# An antibody Fv against a RelE/ParE family toxin

The binder covered a surface built from two helices and the neighbouring strands of its target, a type II toxin-antitoxin system RelE/ParE family toxin from Chloroflexota. Aliphatic side chains made up much of this surface, with polar and charged groups scattered among them. All structures and binding effects were predicted in silico, not measured.

Target sequence: MYQLKLTSRAQRQLDKLPAEDLGRIVAALQQLGGNPRPSGAKKLRGSIYRIRVGDWRIIYAVLDKDNLIIVGKIARRSKDTYDRMKDLF

Starting Fv: VH: QVQLVQSGAEVKKPGASVKVSCKGSGYTSNEYSFHWVRQAPGQRLEWIGEIQLAIGNTRYNQKFKGRVTLTVDISASTAYMELSSLRSEDTAVYYCARSYLFNAEFDIWGQGTLVTVSS VL: DVVMTQSPLSLPVTPGEPASISCRSSQSLLTELGLNNLNWYLQKPGQSPQLLIYGASNRASGVPDRFSGSGSGTDFTLKISRVEAEDVGVYYCMQDLKLPLTFGQGTKVEIK

This is the structural model for those sequences.
């Protein structure tokens, strides 16, 4: 079972979620702890993945050596979602 | 102003149970976890467990497995810790502390609840 | 469990002088992304603990800049550049990488 941690950016994004979305997002993050690479996950590059939860995208890194997932971004879909991926972590 | 206000001191006999409450004020509970930490006289701080308020998920220190139960009443913004089968070595000040979900940076602590276990 | 070891356990200081507290972990707290999972708390006499430093080196909100954290992996240091009377109390390091979360023994800082 992997531990989860959020970057400062991802934490601020989680804290600002609409109340109706928070439960779904938290449940999805918790499920990554048991299955860091679910069937709906898209590998972006290296250890970085994305999952979708409704209109939301979660970008995270899987650090297998540390048994750890670091969430770098929680955001609605946009055309520039991935152009700053190197800065998420 | 965000505060965590704990229930008052308790005196218990060995074998009894104690339930300590921790009421948050000035916030909603969904983006936080409550952690419980105790400090016996002359001892280091000791983490007991966590309850994640958004989905009620719990994590426990294995040392307390089977004796501790963490619960939450979200409508009352109140977390509870129940410790059963009390022993004299459970005499300690019990703190609740808050963190954001998925971290353990305890930024706000309750005032502490002294639990004394004596025969 | 990850064992956290502090030194010294007692640290008498003269006001205005620097203080330094060491914390060592039995396992590395550094992750692949360069994060150190080490926090520092101060428990002033008669009070609850308060967060000073998170992520080994980041000051929590409202913490004076005379407090600084450094270190990586297994060895960490908290420094107080000029000790003030209000800084007395017990300082604890805590690791937040592995369950159970574990604290050091504490370092009692007192005015001599």
């Amino acid at each position: 079972m992997y531990q989860l941690k959020l970057t400062s950016r991802a934490q601020r994004q989680l804290d600002k979620l609409p109340a109706e979305d928070l439960g779904r997002i938290v449940a999805a993050l918790q499920q990554l702890g048991g299955n860091p690479r679910p069937s709906g996950a898209k590998k972006l590059r290296g250890s970085i993945y994305r999952i979708r939860v409704g209109d939301w995208r979660i970008i995270y890194a899987v650090l297998d050596k540390d048994n750890l997932i670091i969430v770098g971004k929680i955001a609605r879909r946009s055309k520039d979602t991935y152009d700053r991926m190197k800065d998420l972590f | 102003q965000v505060q965590l206000v704990q229930s008052g001191a308790e005196v218990k006999k060995p074998g009894a149970s104690v339930k300590v409450s921790c009421k948050g004020s000035g916030y909603t509970s969904n983006e936080y976890s409550f952690h419980w930490v105790r400090q016996a006289p002359g001892q280091r701080l000791e983490w007991i467990g966590e309850i994640q308020l958004a989905i009620g998920n719990t994590r426990y220190n294995q040392k307390f497995k089977g004796r501790v139960t963490l619960t939450v009443d979200i409508s009352a913004s109140t977390a509870y810790m129940e410790l059963s089968s009390l022993r004299s070595e459970d005499t300690a000040v019990y703190y609740c502390a808050r963190s954001y979900l998925f971290n353990a940076e305890f930024d706000i602590w309750g005032q502490g609840t002294l639990v004394t276990v004596s025969s | 469990d990850v064992v956290m070891t502090q030194s010294p356990l007692s640290l008498p200081v003269t006001p205005g002088e620097p203080a330094s507290i060491s914390c060592r972990s039995s396992q590395s707290l550094l992750t692949e992304l360069g994060l150190n999972n080490l926090n520092w708390y101060l428990q002033k006499p008669g009070q609850s603990p308060q967060l000073l430093i998170y992520g080994a080196s980041n000051r929590a909100s409202g913490v004076p800049d005379r407090f600084s954290g450094s270190g990586s992996g297994t060895d960490f240091t908290l420094k107080i550049s000029r000790v003030e009377a209000e800084d007395v109390g017990v300082y604890y390091c805590m690791q937040d990488l592995k369950l159970p979360l574990t604290f050091g023994q504490g370092t009692k800082v007192e005015i001599k």

Binder residues are marked HC (heavy chain) or LC (light chain), and unmarked residues belong to the target. Numbering runs sequentially along each chain and follows no antibody scheme.

The HC loops lay across the helical side, around Leu14, Leu22 and Val26. The LC loops covered Gln3, Lys5 and a patch formed by Leu63, Leu68 and Ile70. Each mutant was made from, and compared with, the current lead, initially the starting Fv. Its swaps were carried forward only if it ranked higher.

## 1. LC L97A

The LC L97A mutant ranked lower than the starting Fv. In CDR-L3, the leucine had only grazed Gln3 and Leu68, yet with alanine the complex could not be modelled reliably. Such light contacts did not explain the drop, although the larger side chain may have helped shape the loop.

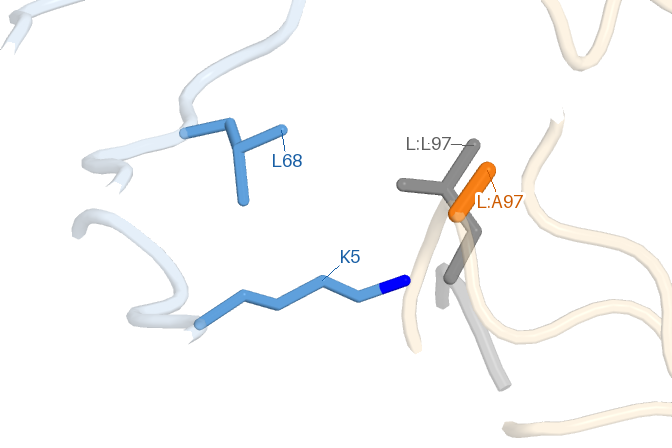
LC L97A beside Lys5 and Leu68, with the old side chain in gray, the new one in orange and target residues in blue. These views use one predicted model apiece and draw its polar contacts as dashes; a bond that most other predictions lack is treated as absent in the text.

## 2. LC L30F

Swapping leucine for phenylalanine, LC L30F, also lowered the rank. This CDR-L1 leucine had made only marginal contact with Asp66, and the mutant's placement on the target was uncertain. A rigid ring may have fitted poorly within the loop itself.

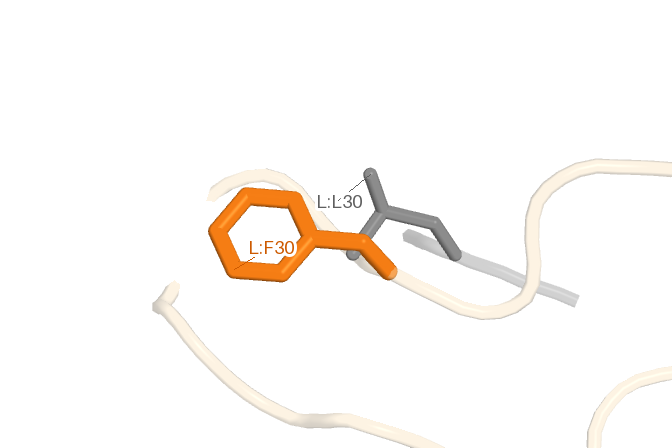
LC L30F, with no target residue near enough to be drawn.

## 3. HC Y100L and LC N37E

Together, HC Y100L and LC N37E left the rank about the same. Leucine in CDR-H3 rested against Gln11 as the tyrosine had, while glutamate in CDR-L1 turned a hydrogen bond with Lys5 into a salt bridge. Elsewhere, HC Asn57 gained a hydrogen bond to Gln30 and LC Thr31 lost contact with Asp66. Both swaps may have been neutral, or their effects may have cancelled.

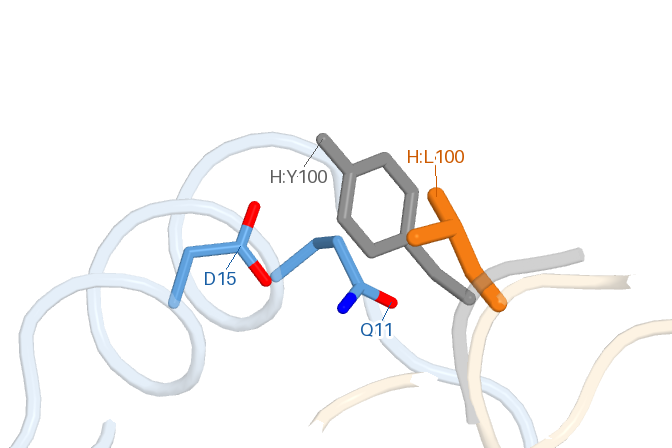
HC Y100L with Gln11 and Asp15.

## 4. LC D96Y/L99N

The double swap LC D96Y/L99N ranked lower. In CDR-L3, LC Asp96 had held Lys5 through a salt bridge and a backbone hydrogen bond, and LC Leu99 had lain against Gln3. The mutant gave no dependable structure. Losing the charge pair was a plausible cause, but the two swaps were not tested separately.

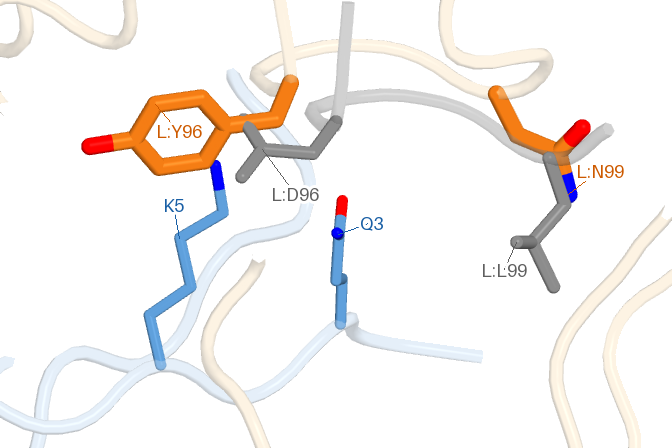
LC D96Y/L99N with Gln3 and Lys5.

## 5. HC Q52S/L101F

HC Q52S/L101F ranked roughly level with the current lead. Serine gave up a faint CDR-H2 contact with Gln30, and phenylalanine in CDR-H3 covered Leu14 and Val26 as leucine had. HC Tyr100 gained contact with Leu14 and hydrogen bonds to Asp15 and the Gln11 backbone, whereas HC Phe102 lost Val26. The helical patch apparently accepted either hydrophobic side chain, and the starting Fv remained the lead.

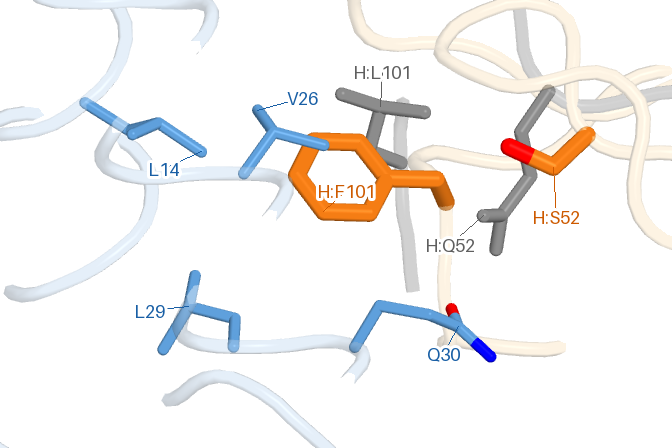
HC Q52S/L101F among Leu14, Val26, Leu29 and Gln30.

## 6. HC A54Y

With HC A54Y, the design ranked higher and became the current lead. The CDR-H2 alanine had touched Val26, whereas tyrosine reached along the helix to Leu22 and Gly23. Glycine leaves a flat spot on a helix, and covering it with a ring probably helped. HC Asn57 also gained a hydrogen bond to Gln30, and HC Asn103 one to the Leu6 backbone, although HC Leu101 lost Leu14 and HC Phe102 lost Val26.

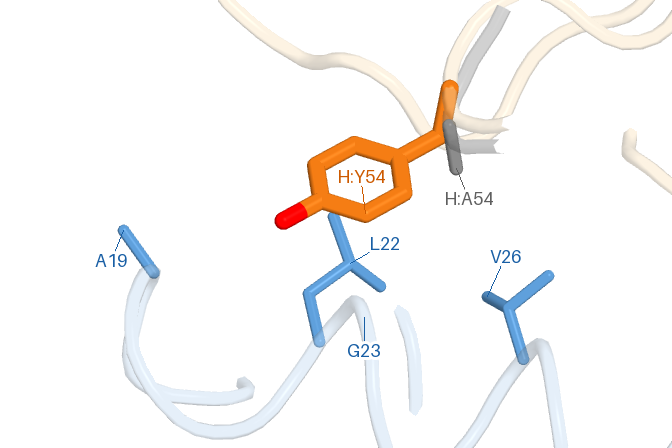
HC A54Y with Ala19, Leu22, Gly23 and Val26.

## 7. LC L97E

LC L97E made little difference to the rank and was not kept. Leucine had brushed Gln3, Lys5 and Leu68, while glutamate sat near the like charge of Asp66. LC Thr31 lost Leu68 and LC Asp96 lost its backbone hydrogen bond to Lys5, but HC Tyr54 reached Val26 and HC Tyr100 bonded to Asp15. Since alanine had ranked lower here, side-chain size may have mattered more than hydrophobicity.

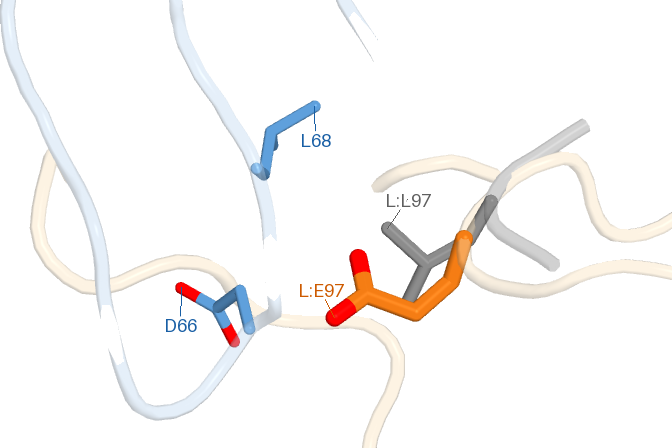
LC L97E with Asp66 and Leu68.

## 8. HC I55N/N57V

The HC I55N/N57V mutant ranked higher, and both CDR-H2 swaps were carried forward. Isoleucine had lain against Val26 and Gln30, and the original asparagine had hydrogen-bonded to Gln30. Their replacements only skimmed the same residues, and nothing was gained elsewhere. The contacts therefore did not explain the improvement.

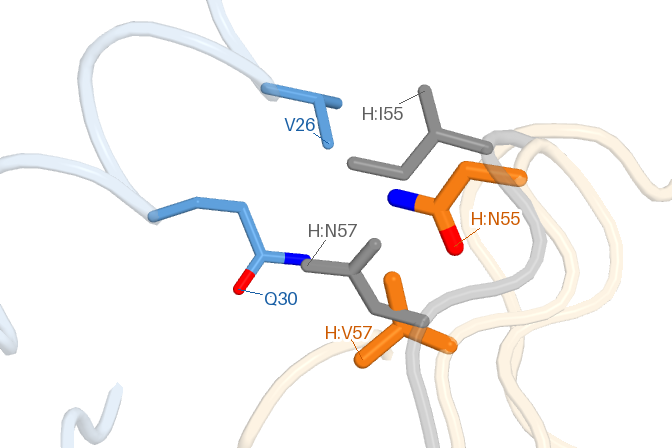
HC I55N/N57V with Val26 and Gln30.

## 9. LC Y54W

A framework swap, LC Y54W, ranked higher and joined the lead. Both rings made only glancing contact with Ser8, and the differences appeared on the other chain. HC Tyr54 gained Val26, HC Tyr100 gained Leu6 and a hydrogen bond to the Gln11 backbone, and HC Glu31 lost contact with Asp15. The larger indole may have acted indirectly, by adjusting how the HC loops sat.

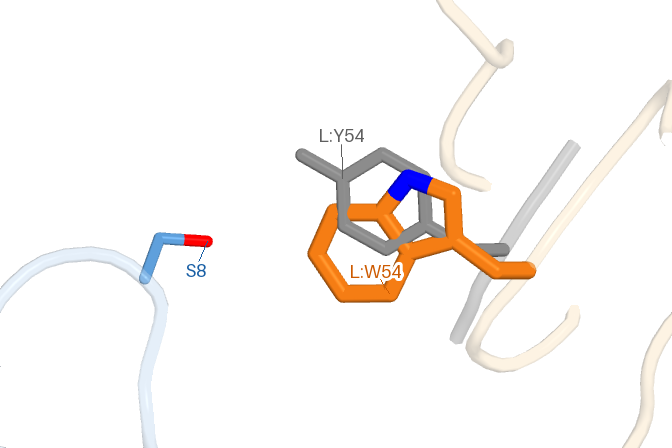
LC Y54W with Ser8.

## 10. LC N37E/W54Y

LC N37E/W54Y, which included a reversal of the preceding swap, ranked far lower. Glutamate again formed a salt bridge with Lys5, and the restored tyrosine had no persistent target contact. HC Arg59 lost its hydrogen bond to Gln3, and HC Tyr100 lost the Leu6 and Gln11 interactions that had arrived with tryptophan. Removing the indole probably contributed, but the glutamate's share could not be separated.

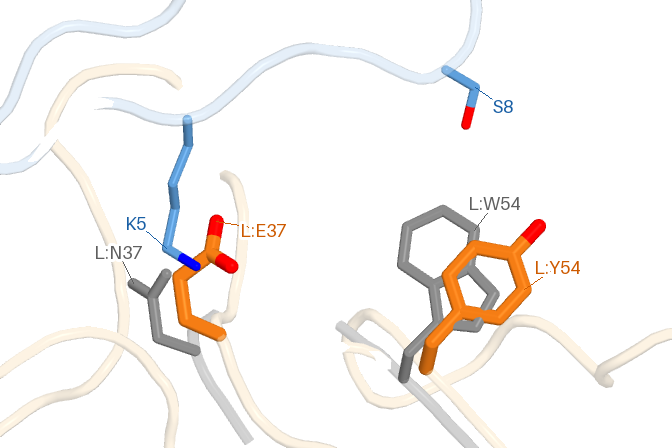
LC N37E/W54Y with Lys5 and Ser8.

## 11. LC T31K

The LC T31K mutant ranked far below the current lead. The compact CDR-L1 threonine had fitted against Asp66 and Leu68, and no convincing arrangement emerged with lysine. Although lysine could in principle pair with Asp66, its long, charged side chain may have been hard to accommodate beside the hydrophobic patch.

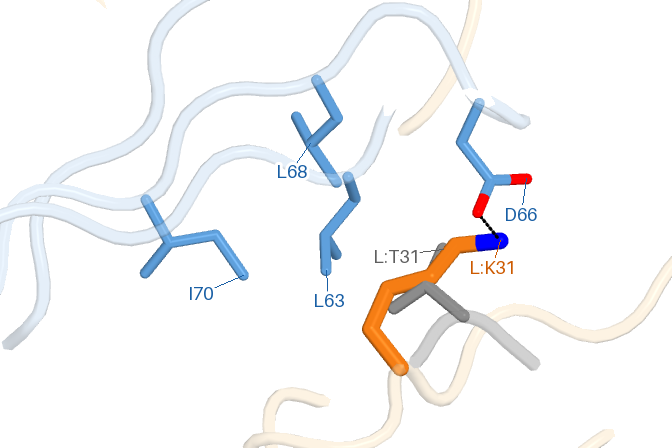
LC T31K among Leu63, Asp66, Leu68 and Ile70.

## 12. LC E32M

At the next position, LC E32M also ranked much lower. Glutamate had rested on Leu63 and made a backbone hydrogen bond with Asp66, despite their like charges. Methionine removed that repulsion, yet the complex could no longer be predicted with confidence. The glutamate may have supported the loop's conformation in a way the contacts did not reveal.

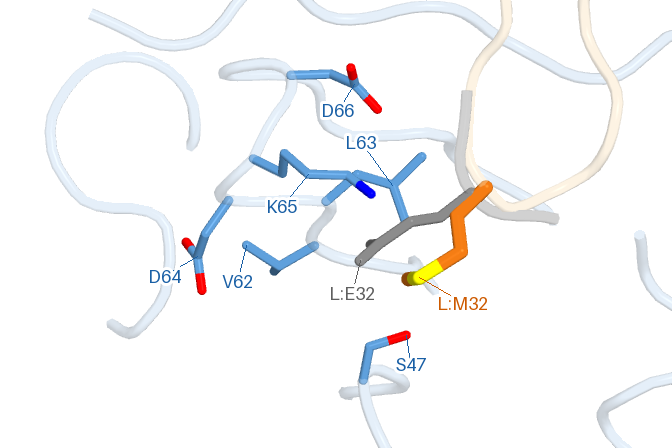
LC E32M with nearby target residues, including Leu63, Lys65 and Asp66.

## 13. HC F102L

A far lower rank followed the HC F102L swap. This CDR-H3 phenylalanine had bridged strand residues Leu4 and Leu6 and helix residues Leu29 and Gln30. With leucine, the binding geometry was unresolved. Hydrophobicity alone seemed insufficient here, probably because the breadth of the ring was needed to span strand and helix.

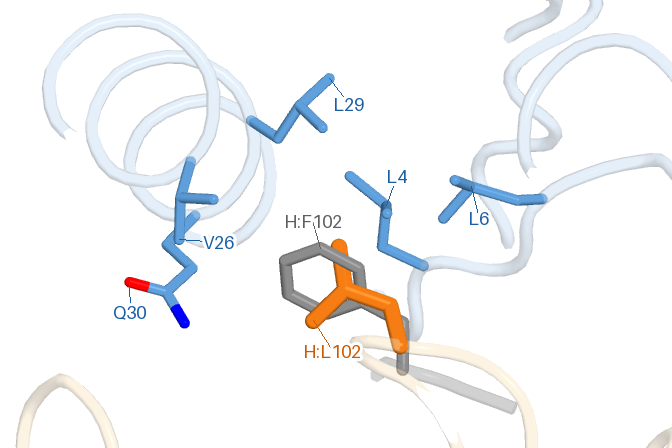
HC F102L among Leu4, Leu6, Val26, Leu29 and Gln30.

## 14. HC A104S and LC N37F

Combining HC A104S with LC N37F produced a mutant that ranked higher and took over as lead. Serine in CDR-H3 lightly touched Lys5, where alanine had made no lasting contact. Phenylalanine exchanged the asparagine's hydrogen bond for packing against Lys5, Leu68 and Ile70.

Asp66 also changed partners, leaving LC Thr31 and LC Glu32 for contact with LC Leu97 and a salt bridge with LC Lys98. A ring suits both the hydrophobic patch and the aliphatic stem of Lys5, which could explain the gain, but neither swap was tested alone.

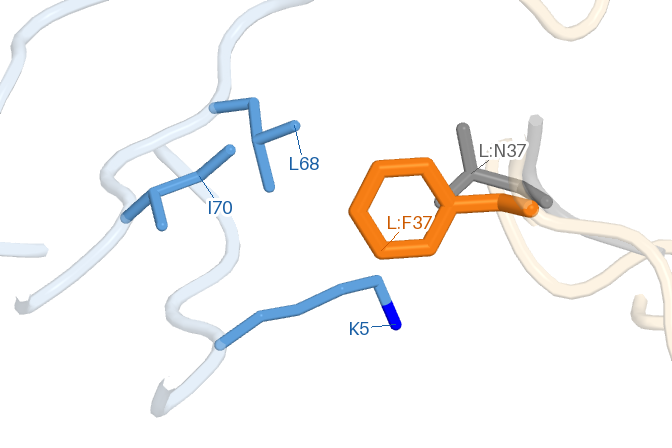
LC N37F with Lys5, Leu68 and Ile70.

## 15. HC R59Y

The rank was essentially unchanged by HC R59Y, so arginine stayed. Its hydrogen bond from CDR-H2 to Gln3 gave way to a slight tyrosine contact. Hydrogen bonds from HC Gln52 to Gln30 and from the LC Leu97 backbone to Gln3 also disappeared, while HC Ser104 gained one to Lys5. The arginine's bond thus appeared dispensable.

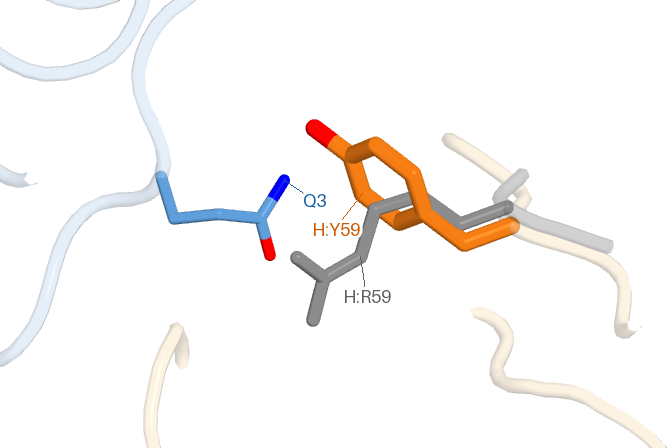
HC R59Y with Gln3.

## 16. HC E31L

HC E31L ranked higher and became the current lead. The CDR-H1 glutamate had touched Leu22 while sitting near the negative charge of Asp15. Leucine contacted both Leu14 and Leu22, although HC Tyr54 lost its packing and hydrogen bond with Gly23. Relief of repulsion and a better hydrophobic match may both have contributed.

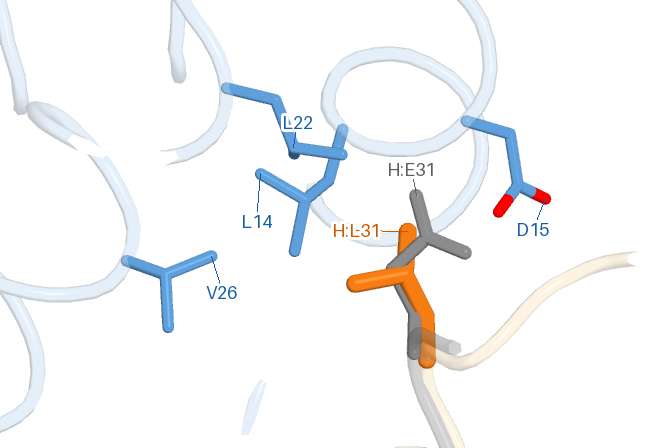
HC E31L among Leu14, Asp15, Leu22 and Val26.

## 17. HC L31A

Trimming the same side chain, HC L31A, lowered the rank, and leucine was retained. Alanine kept Leu14 but no longer reached Leu22. HC Tyr54 shifted from Val26 to Gly23, and HC Tyr100 lost Leu6 and its bond to the Gln11 backbone. New hydrogen bonds from HC Ser29 and HC Tyr32 to Asp15 evidently did not compensate. Because alanine was also uncharged, the comparison suggested that leucine's bulk had value of its own.

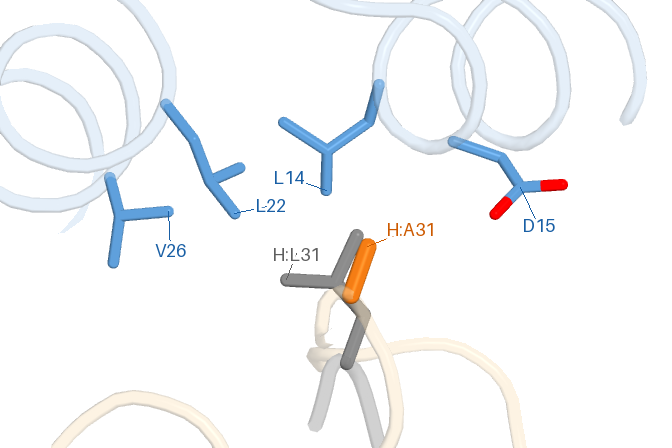
HC L31A among Leu14, Asp15, Leu22 and Val26.

## The final design

Mutant 16 was the best of the series. It carried HC E31L/A54Y/I55N/N57V/A104S and LC N37F/Y54W, ranked far higher than the starting Fv, and had a confidently predicted interface.

Final Fv: VH: QVQLVQSGAEVKKPGASVKVSCKGSGYTSNLYSFHWVRQAPGQRLEWIGEIQLYNGVTRYNQKFKGRVTLTVDISASTAYMELSSLRSEDTAVYYCARSYLFNSEFDIWGQGTLVTVSS VL: DVVMTQSPLSLPVTPGEPASISCRSSQSLLTELGLNFLNWYLQKPGQSPQLLIWGASNRASGVPDRFSGSGSGTDFTLKISRVEAEDVGVYYCMQDLKLPLTFGQGTKVEIK

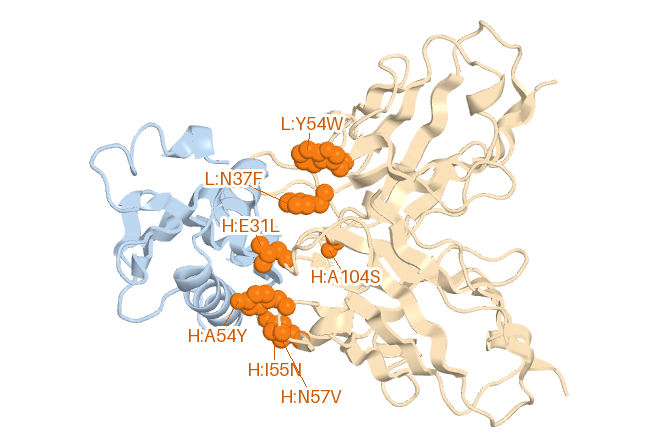
The whole final complex, with the target in pale blue, the binder in pale orange and side chains that differ from the start as orange spheres.

## What the predictions favored

On the helical side, the predictions favored substantial hydrophobic side chains: phenylalanine at HC 102 between strand and helix, leucine at HC 31 across Leu14 and Leu22, and tyrosine at HC 54 over Leu22 and Val26. HC Tyr100 and HC Asn103 added hydrogen bonds to the target backbone, although paired swaps suggested some latitude at HC 100 and 101.

On the strand side, the favored design covered Leu63, Leu68 and Ile70 with LC Leu33, LC Leu35 and LC Phe37, the last tested only alongside HC Ser104. LC Asp96 bonded to Lys5, and LC Lys98 paired with Asp66. Tryptophan at LC 54 and the HC Asn55/Val57 pair were also preferred, despite little direct contact.

The predictions argued against shrinking HC Phe102, HC Leu31 or LC Leu97, against the LC D96Y/L99N pair, and against an acidic residue at HC 31 near Asp15. CDR-L1 was sensitive, with phenylalanine at LC 30, lysine at LC 31 and methionine at LC 32 all disfavored. Neither mutant that added a salt bridge to Lys5 ranked higher, and predicted binding generally benefited more from well-fitted nonpolar surface.